The target was shikimate kinase from Alphaproteobacteria.

Target sequence: MNFILRTPIVLVGMMGSGKTTLGSRLAASLNAPFYDTDKEIEKIACCSISDIFYYAGEEYFRKVEKQVIDALLTDSIPKVIASGGGSFIHPEVRKVIKDKALSIWIKASAHVLLERVSRRSDRPLLETGDKRTIIEALTSQRYPIYSEADIIVTSDNHTHIETVKHIITAIQKYNEEDANR

Starting minibinder sequence: PSPEEQKQLDELTYAMLILEMVRYHVALRRERERGGSGGEIARLERLVREYERMIRELEAEMERRRAAQ

Co-folded model of the target and the binder:
């Protein structure tokens, strides 16, 4: 590894894209701290994300999420942050990330996302057709917005190790292009 | 305090009140699920209502400040 991380990194993308696992491995490779925004929110709230949504609603959750991300980014110290799937979608959260961090979209196809979500469910009798329709609708709605990230890395058909190497290479290339200006 | 400082204070206070309300809702749900005492359930119900009132009062205050600008 021949570069030093100079800015915070925020991984964005759909649930099931592997952001937490990839973020943790990336942070280890870069010798930087790792944070998962959902876990940070749960630490502060002393309750689950699901309970916050249920009792306080999505609008409130997004305000808390923005505050947590902003707090993590305020000192500008290099770190890797895995953000929730809906974070970059909200304009206020997206602005904070774009202003203060290098955003990396971990892109996976709808098919791969469906496969990963189906494997991780503890509800084996979920209707596949309904999940596919939901995932396809979400990707169609969200992918144009995720494309505003600084870097795009595809995770399809790659191991986590391979994907981390691709992320590191993409960061190096991004930094080289910025330095040559 | 400046209007921007007051807005930040309001937002922080609001977030804290909402989180406390959520914590009491969770505690109430858990107490009901384990068959807890009626006294503890009633106490938690009162706390939830109290925090909900404080949240409504703060929302009204924040609206008054916004309208005055």
């Amino acid at each position: 590894m021949n570069f030093i991380l100079r800015t915070p990194i925020v991984l964005v993308g759909m649930m099931g894209s592997g952001k937490t696992t990839l973020g943790s491995r990336l942070a280890a490779s870069l010798n930087a701290p790792f944070y998962d925004t959902d876990k940070e929110i749960e630490k502060i709230a002393c309750c689950s994300i699901s309970d916050i949504f249920y009792y306080a609603g999505e609008e409130y959750f997004r305000k808390v999420e923005k505050q947590v991300i902003d707090a993590l980014l305020t000192d500008s110290i290099p770190k890797v942050i895995a953000s929730g799937g809906g974070s970059f979608i909200h304009p206020e959260v997206r602005k904070v990330i774009k202003d203060k961090a290098l955003s990396i979209w971990i892109k996976a196809s709808a098919h791969v996302l469906l496969e990963r979500v189906s494997r991780r469910s503890d509800r084996p009798l979920l209707e596949t057709g309904d999940k596919r329709t939901i995932i396809e609708a979400l990707t169609s709605q969200r992918y144009p917005i995720y494309s505003e990230a600084d870097i795009i890395v595809t995770s399809d058909n790659h191991t986590h190790i391979e994907t981390v190497k691709h992320i590191i290479t993409a960061i190096q290339k991004y930094n080289e292009e910025d330095a040559n200006r | 305090p400046s209007p921007e400082e007051q807005k930040q204070l309001d937002e922080l206070t609001y977030a804290m009140l909402i989180l406390e309300m959520v914590r009491y809702h969770v505690a109430l749900r858990r107490e009901r699920e384990r068959g807890g005492s009626g006294g503890e359930i009633a106490r938690l119900e009162r706390l939830v209502r109290e925090y909900e009132r404080m949240i409504r009062e703060l929302e009204a205050e924040m609206e008054r400040r916004r309208a005055a600008q």

All structures and binding outcomes here were computed, and none was tested by experiment.

The first variant carried L19->R in helix 1 of the binder, and its predicted binding was weaker than that of the starting design. L19 had rested against the target's A45 and Y60, whereas the arginine variant could not be placed on the target with confidence. A long, charged side chain was probably a poor match for this largely nonpolar patch. The starting design remained the incumbent.

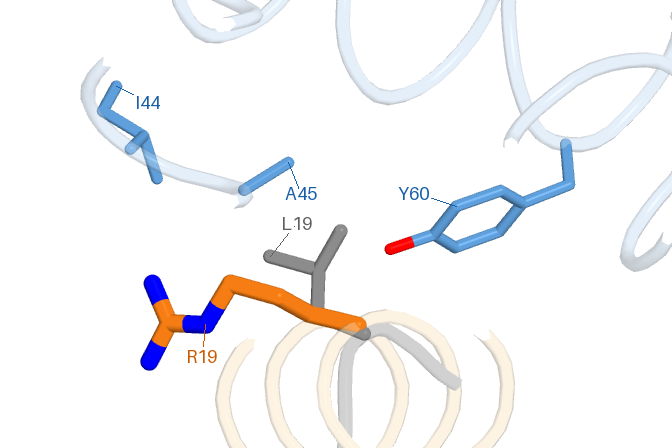
L19->R laid onto the earlier pose near target I44, A45 and Y60, with the old side chain gray, the new one orange and the target's residues blue. These views use one predicted model apiece and draw its polar contacts as dashes; only those that persist from model to model count as bonds in the text.

The neighboring swap I18->L reduced predicted binding. I18 had lain against the ring of target Y60, and with leucine there was no reliable model of the complex. The two side chains have the same size and differ in where they branch, so shape seemed to matter here beyond hydrophobicity. Isoleucine was retained.

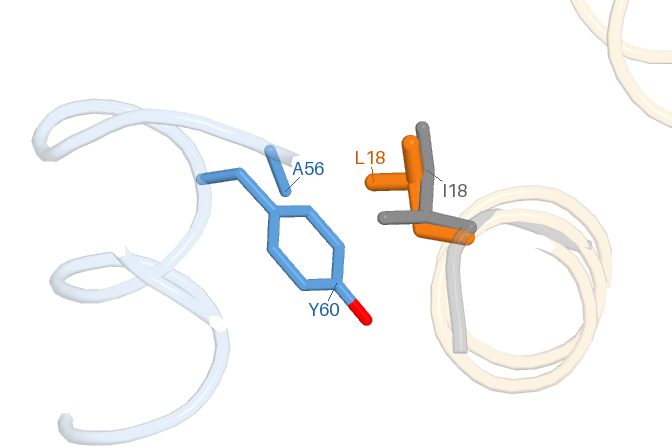
I18->L laid onto the earlier pose, with target A56 and Y60.

In helix 2 of the binder, Y51->S was predicted to be advantageous. Neither tyrosine nor serine made a lasting contact with the target, but the contacts of helix 1 shifted. Binder A15 now met target V64, binder M21 met target A56, and binder V22 met target D51, while binder R23 lost its hydrogen bond to the backbone of target A45. Removing the bulky ring may have let the helices settle differently, although the contacts did not show how. This variant became the incumbent.

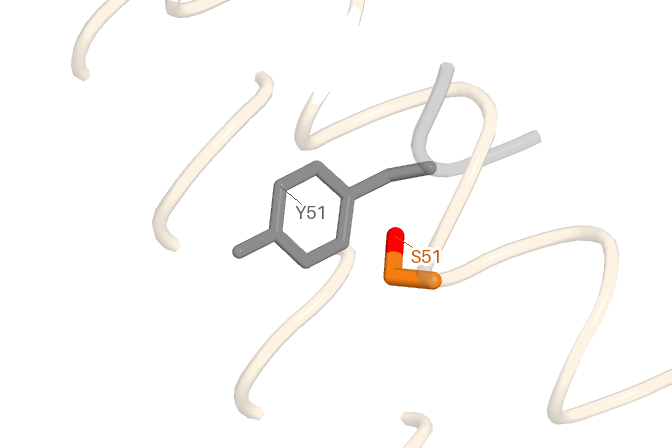
Y51->S on the binder, with no target residue close enough to be drawn.

With E11->R in helix 1, predicted binding was much weaker. E11 had formed a salt bridge with target K66, and arginine instead put a positive charge close to that lysine. Turning an attraction into a repulsion was the likely cause, and the swap was discarded.

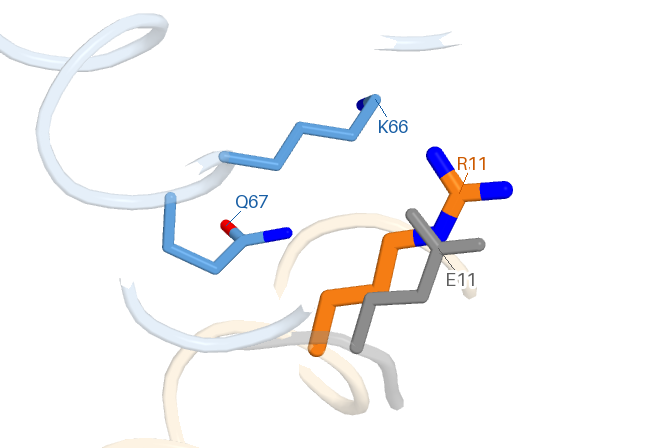
E11->R beside target K66 and Q67.

The swap L19->E was predicted to be severely damaging. In the incumbent, L19 nestled among target A45, I52 and V64, while the glutamate variant had no dependable bound arrangement. Burying a carboxylate costs it favorable interactions with water, and these residues offered no compensating charge. Together with the arginine result, this suggested that the site disfavored charge of either sign. Leucine stayed.

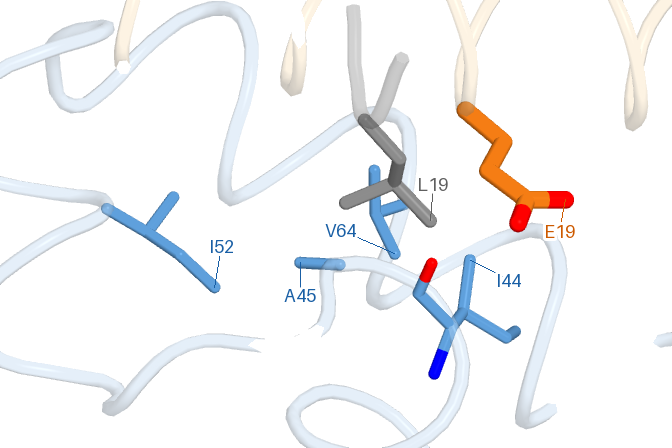
L19->E among target I44, A45, I52 and V64.

Predicted binding was essentially unchanged by L12->M in helix 1. Leucine had only grazed target Q67, whereas the longer methionine lay against it, and binder R29 gained a hydrogen bond to target Y55. These added contacts brought no clear benefit, so the swap was not carried forward.

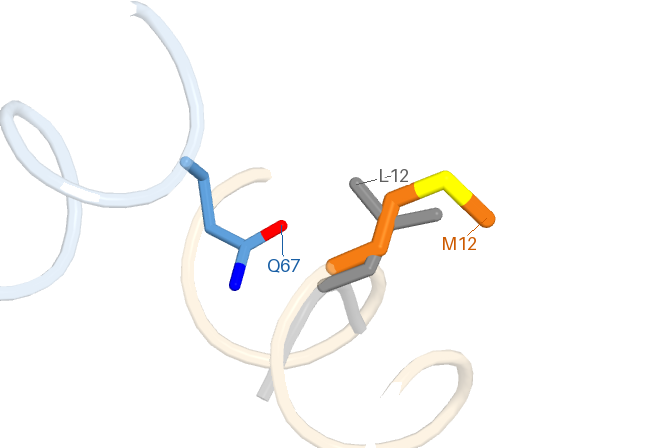
L12->M next to target Q67.

E59->F, in helix 2, reduced predicted binding. The glutamate had been hydrogen bonded to target Y60, but phenylalanine, which lacks a polar group, found no steady partner on the target. Binder E11 also lost its salt bridge to target K66, and binder Y14 came away from target Y60 and K63. Two hydrogen bonds returned, from the backbone of binder A15 to target Y60 and from binder R23 to the backbone of target A45, but they apparently did not cover the losses. The incumbent stood.

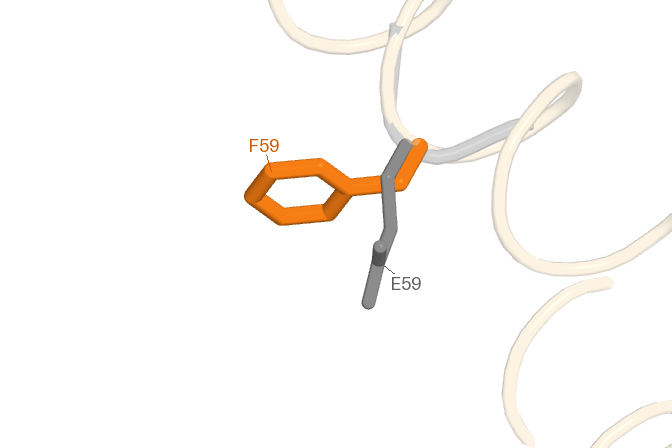
E59->F with the old binder laid onto the new pose and no target residue near enough to be drawn.

Predicted binding was greatly reduced by A15->G in helix 1. The alanine had fitted against target V64 and Q67, and without its methyl group the binder's placement became uncertain. Glycine both removes packing surface and tends to destabilize a helix, and either effect could have been responsible. Alanine was kept.

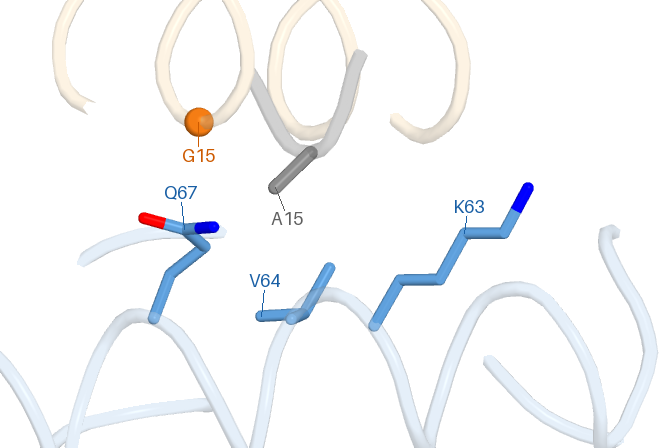
A15->G with target K63, V64 and Q67.

The variant carrying E11->Q had far weaker predicted binding. Glutamine has nearly the shape of glutamate but cannot form the salt bridge to target K66, and no trustworthy model of this complex emerged. Since neutralizing and reversing the charge were both costly, the negative charge itself appeared to be what position 11 supplied. E11 stayed in place.

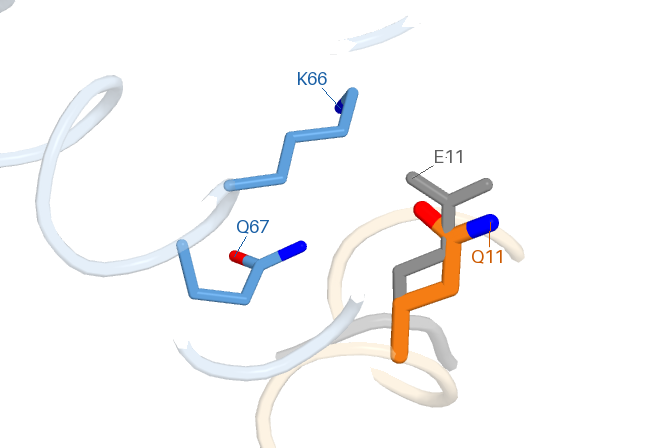
E11->Q beside target K66 and Q67.

R23->M, in helix 1, greatly improved predicted binding. Arginine had donated a hydrogen bond to the backbone of target I44 and leaned on target A45, and methionine kept only the contact with A45. Elsewhere, binder V26 gained a contact with target C47, while binder L19 parted from target A45 and binder V22 from target D51. A flexible, nonpolar side chain plausibly suited this surface better than a charged one, whose hydrogen bond may not have repaid the cost of shedding water. The new incumbent carried both Y51->S and R23->M.

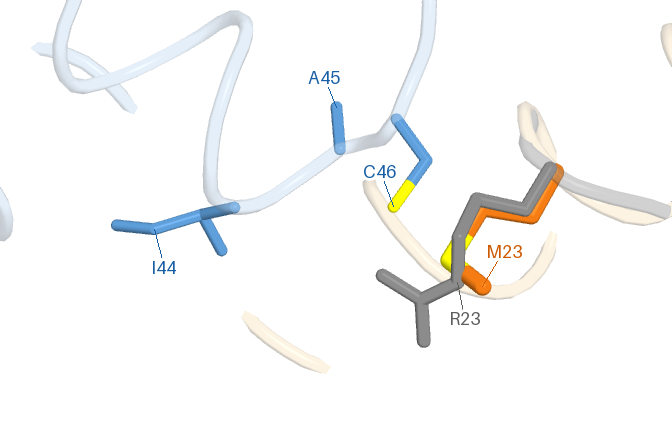
R23->M near target I44, A45 and C46.

The swap L19->I was predicted to be damaging. Leucine at this stage touched target I44 and V64, and isoleucine touched both of them as well as A45, so the contacts alone did not explain the result. Branching close to the backbone may have fitted less comfortably in the helix or against the target. The position seemed to favor leucine's shape as well as its nonpolar character, and L19 was kept.

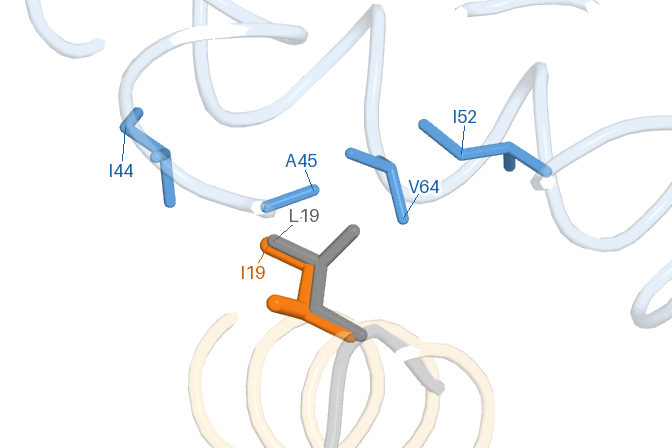
L19->I among target I44, A45, I52 and V64.

Farther along helix 1, R29->L made predicted binding much weaker. R29 had formed a salt bridge with target D51, and the leucine variant could not be positioned reliably. A shorter hydrocarbon side chain has little to offer a carboxylate, so the loss of the charge pair was the probable cause. The swap was dropped.

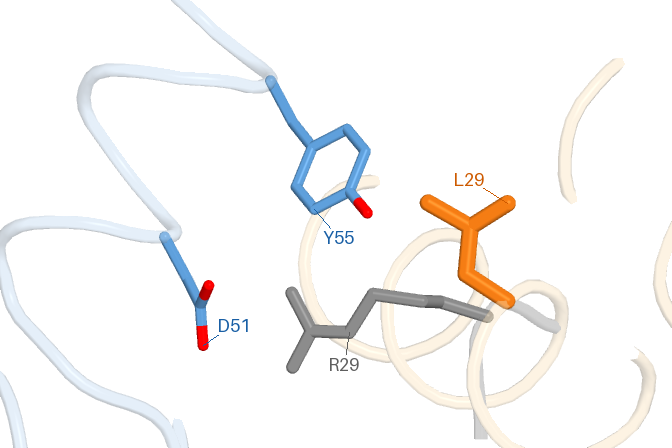
R29->L laid onto the earlier pose, with target D51 and Y55.

In helix 2, R53->Q was predicted to be tolerated, with about the same outcome as the incumbent. Neither residue engaged the target consistently, which probably explained why this charge could be removed at little cost. The swap was not adopted.

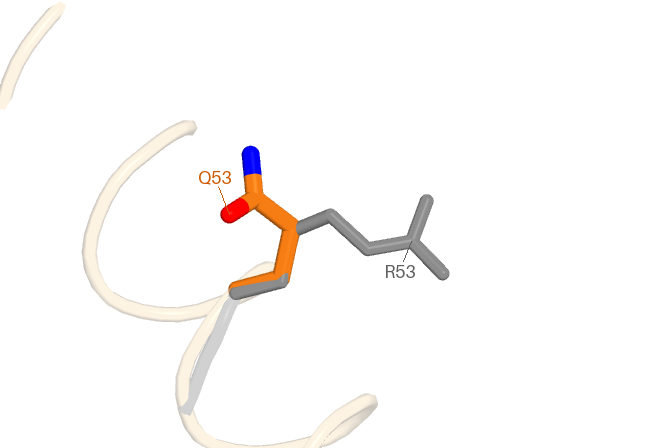
R53->Q on the binder, with no target residue within drawing range.

Predicted binding was sharply reduced with R29->H. The incumbent's salt bridge to target D51 gave way to a complex of uncertain geometry. Histidine is polar, but it is shorter than arginine and mostly uncharged at neutral pH. Taken with the leucine variant, this implied that position 29 needed positive charge, long reach or both, and arginine was retained.

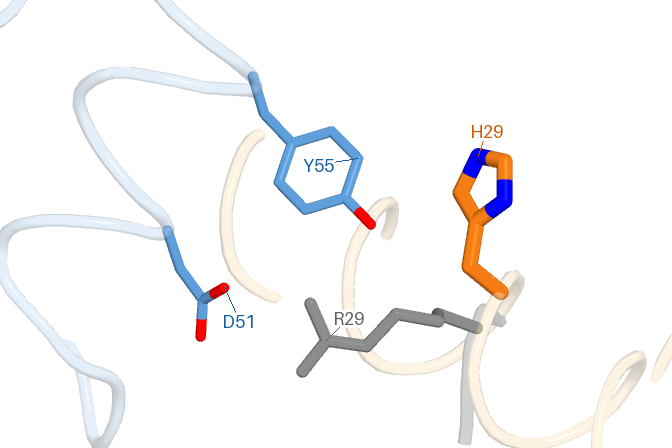
R29->H laid onto the earlier pose, with target D51 and Y55.

With Y14->L in helix 1, predicted binding was stronger. Tyrosine had contacted target Y60 and K63, whereas leucine met only K63. Binder E59 now pressed against target Y60 in addition to hydrogen bonding with it. The smaller side chain may have kept useful packing on the lysine's hydrocarbon stem while leaving room for Y60 to sit against helix 2. This variant became the incumbent.

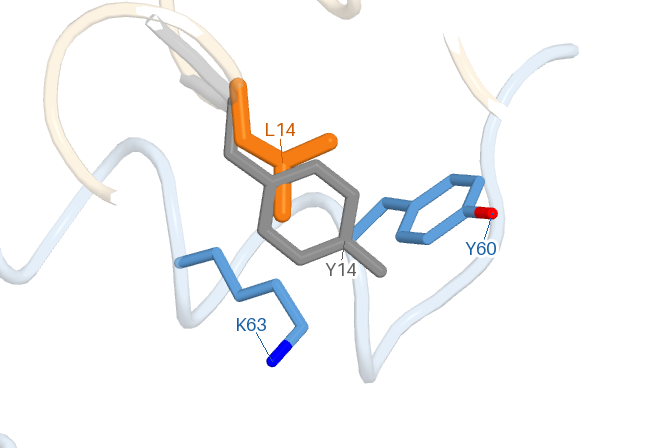
Y14->L beside target Y60 and K63.

The best design overall combined Y14->L, R23->M and Y51->S. Its predicted binding was far stronger than that of the starting design, and its interface was modelled with confidence.

Final sequence: PSPEEQKQLDELTLAMLILEMVMYHVALRRERERGGSGGEIARLERLVRESERMIRELEAEMERRRAAQ

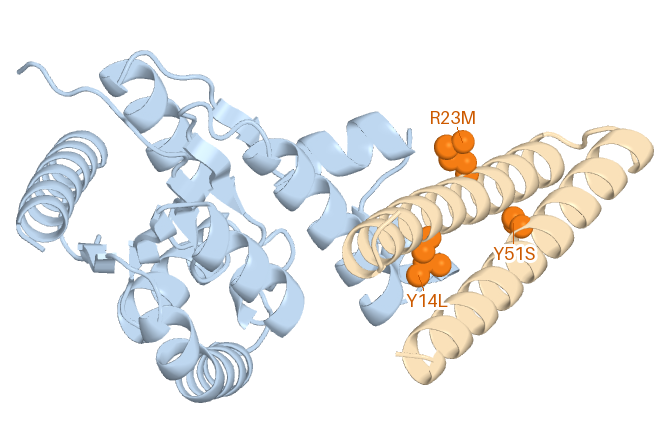
The whole final complex, with the target pale blue, the binder pale orange and the side chains from Y14->L, R23->M and Y51->S as orange spheres.

Against this target, the predictions favored a helix with a mostly nonpolar face and a salt bridge at each end. The binder's acidic E11 paired with target K66, and its long, basic R29 paired with target D51. Between them, the preferred binder residues were leucine at 14 against target K63, alanine at 15 against V64 and Q67, isoleucine at 18 against Y60, K63 and V64, leucine at 19 against I44 and V64, and methionine at 23 against A45. Binder M21, V22, H25 and V26, which were never varied, covered the patch around target Y55. From helix 2, binder I55 and a hydrogen-bonding glutamate at 59 held target Y60, while serine was preferred to tyrosine at binder position 51, away from the interface.

The predictions disfavored removing either salt bridge, placing a charge at 19, using glycine at 15 or phenylalanine at 59, and exchanging leucine and isoleucine at 18 or 19. Matching the charge and shape of each local patch appeared to matter more than adding contacts.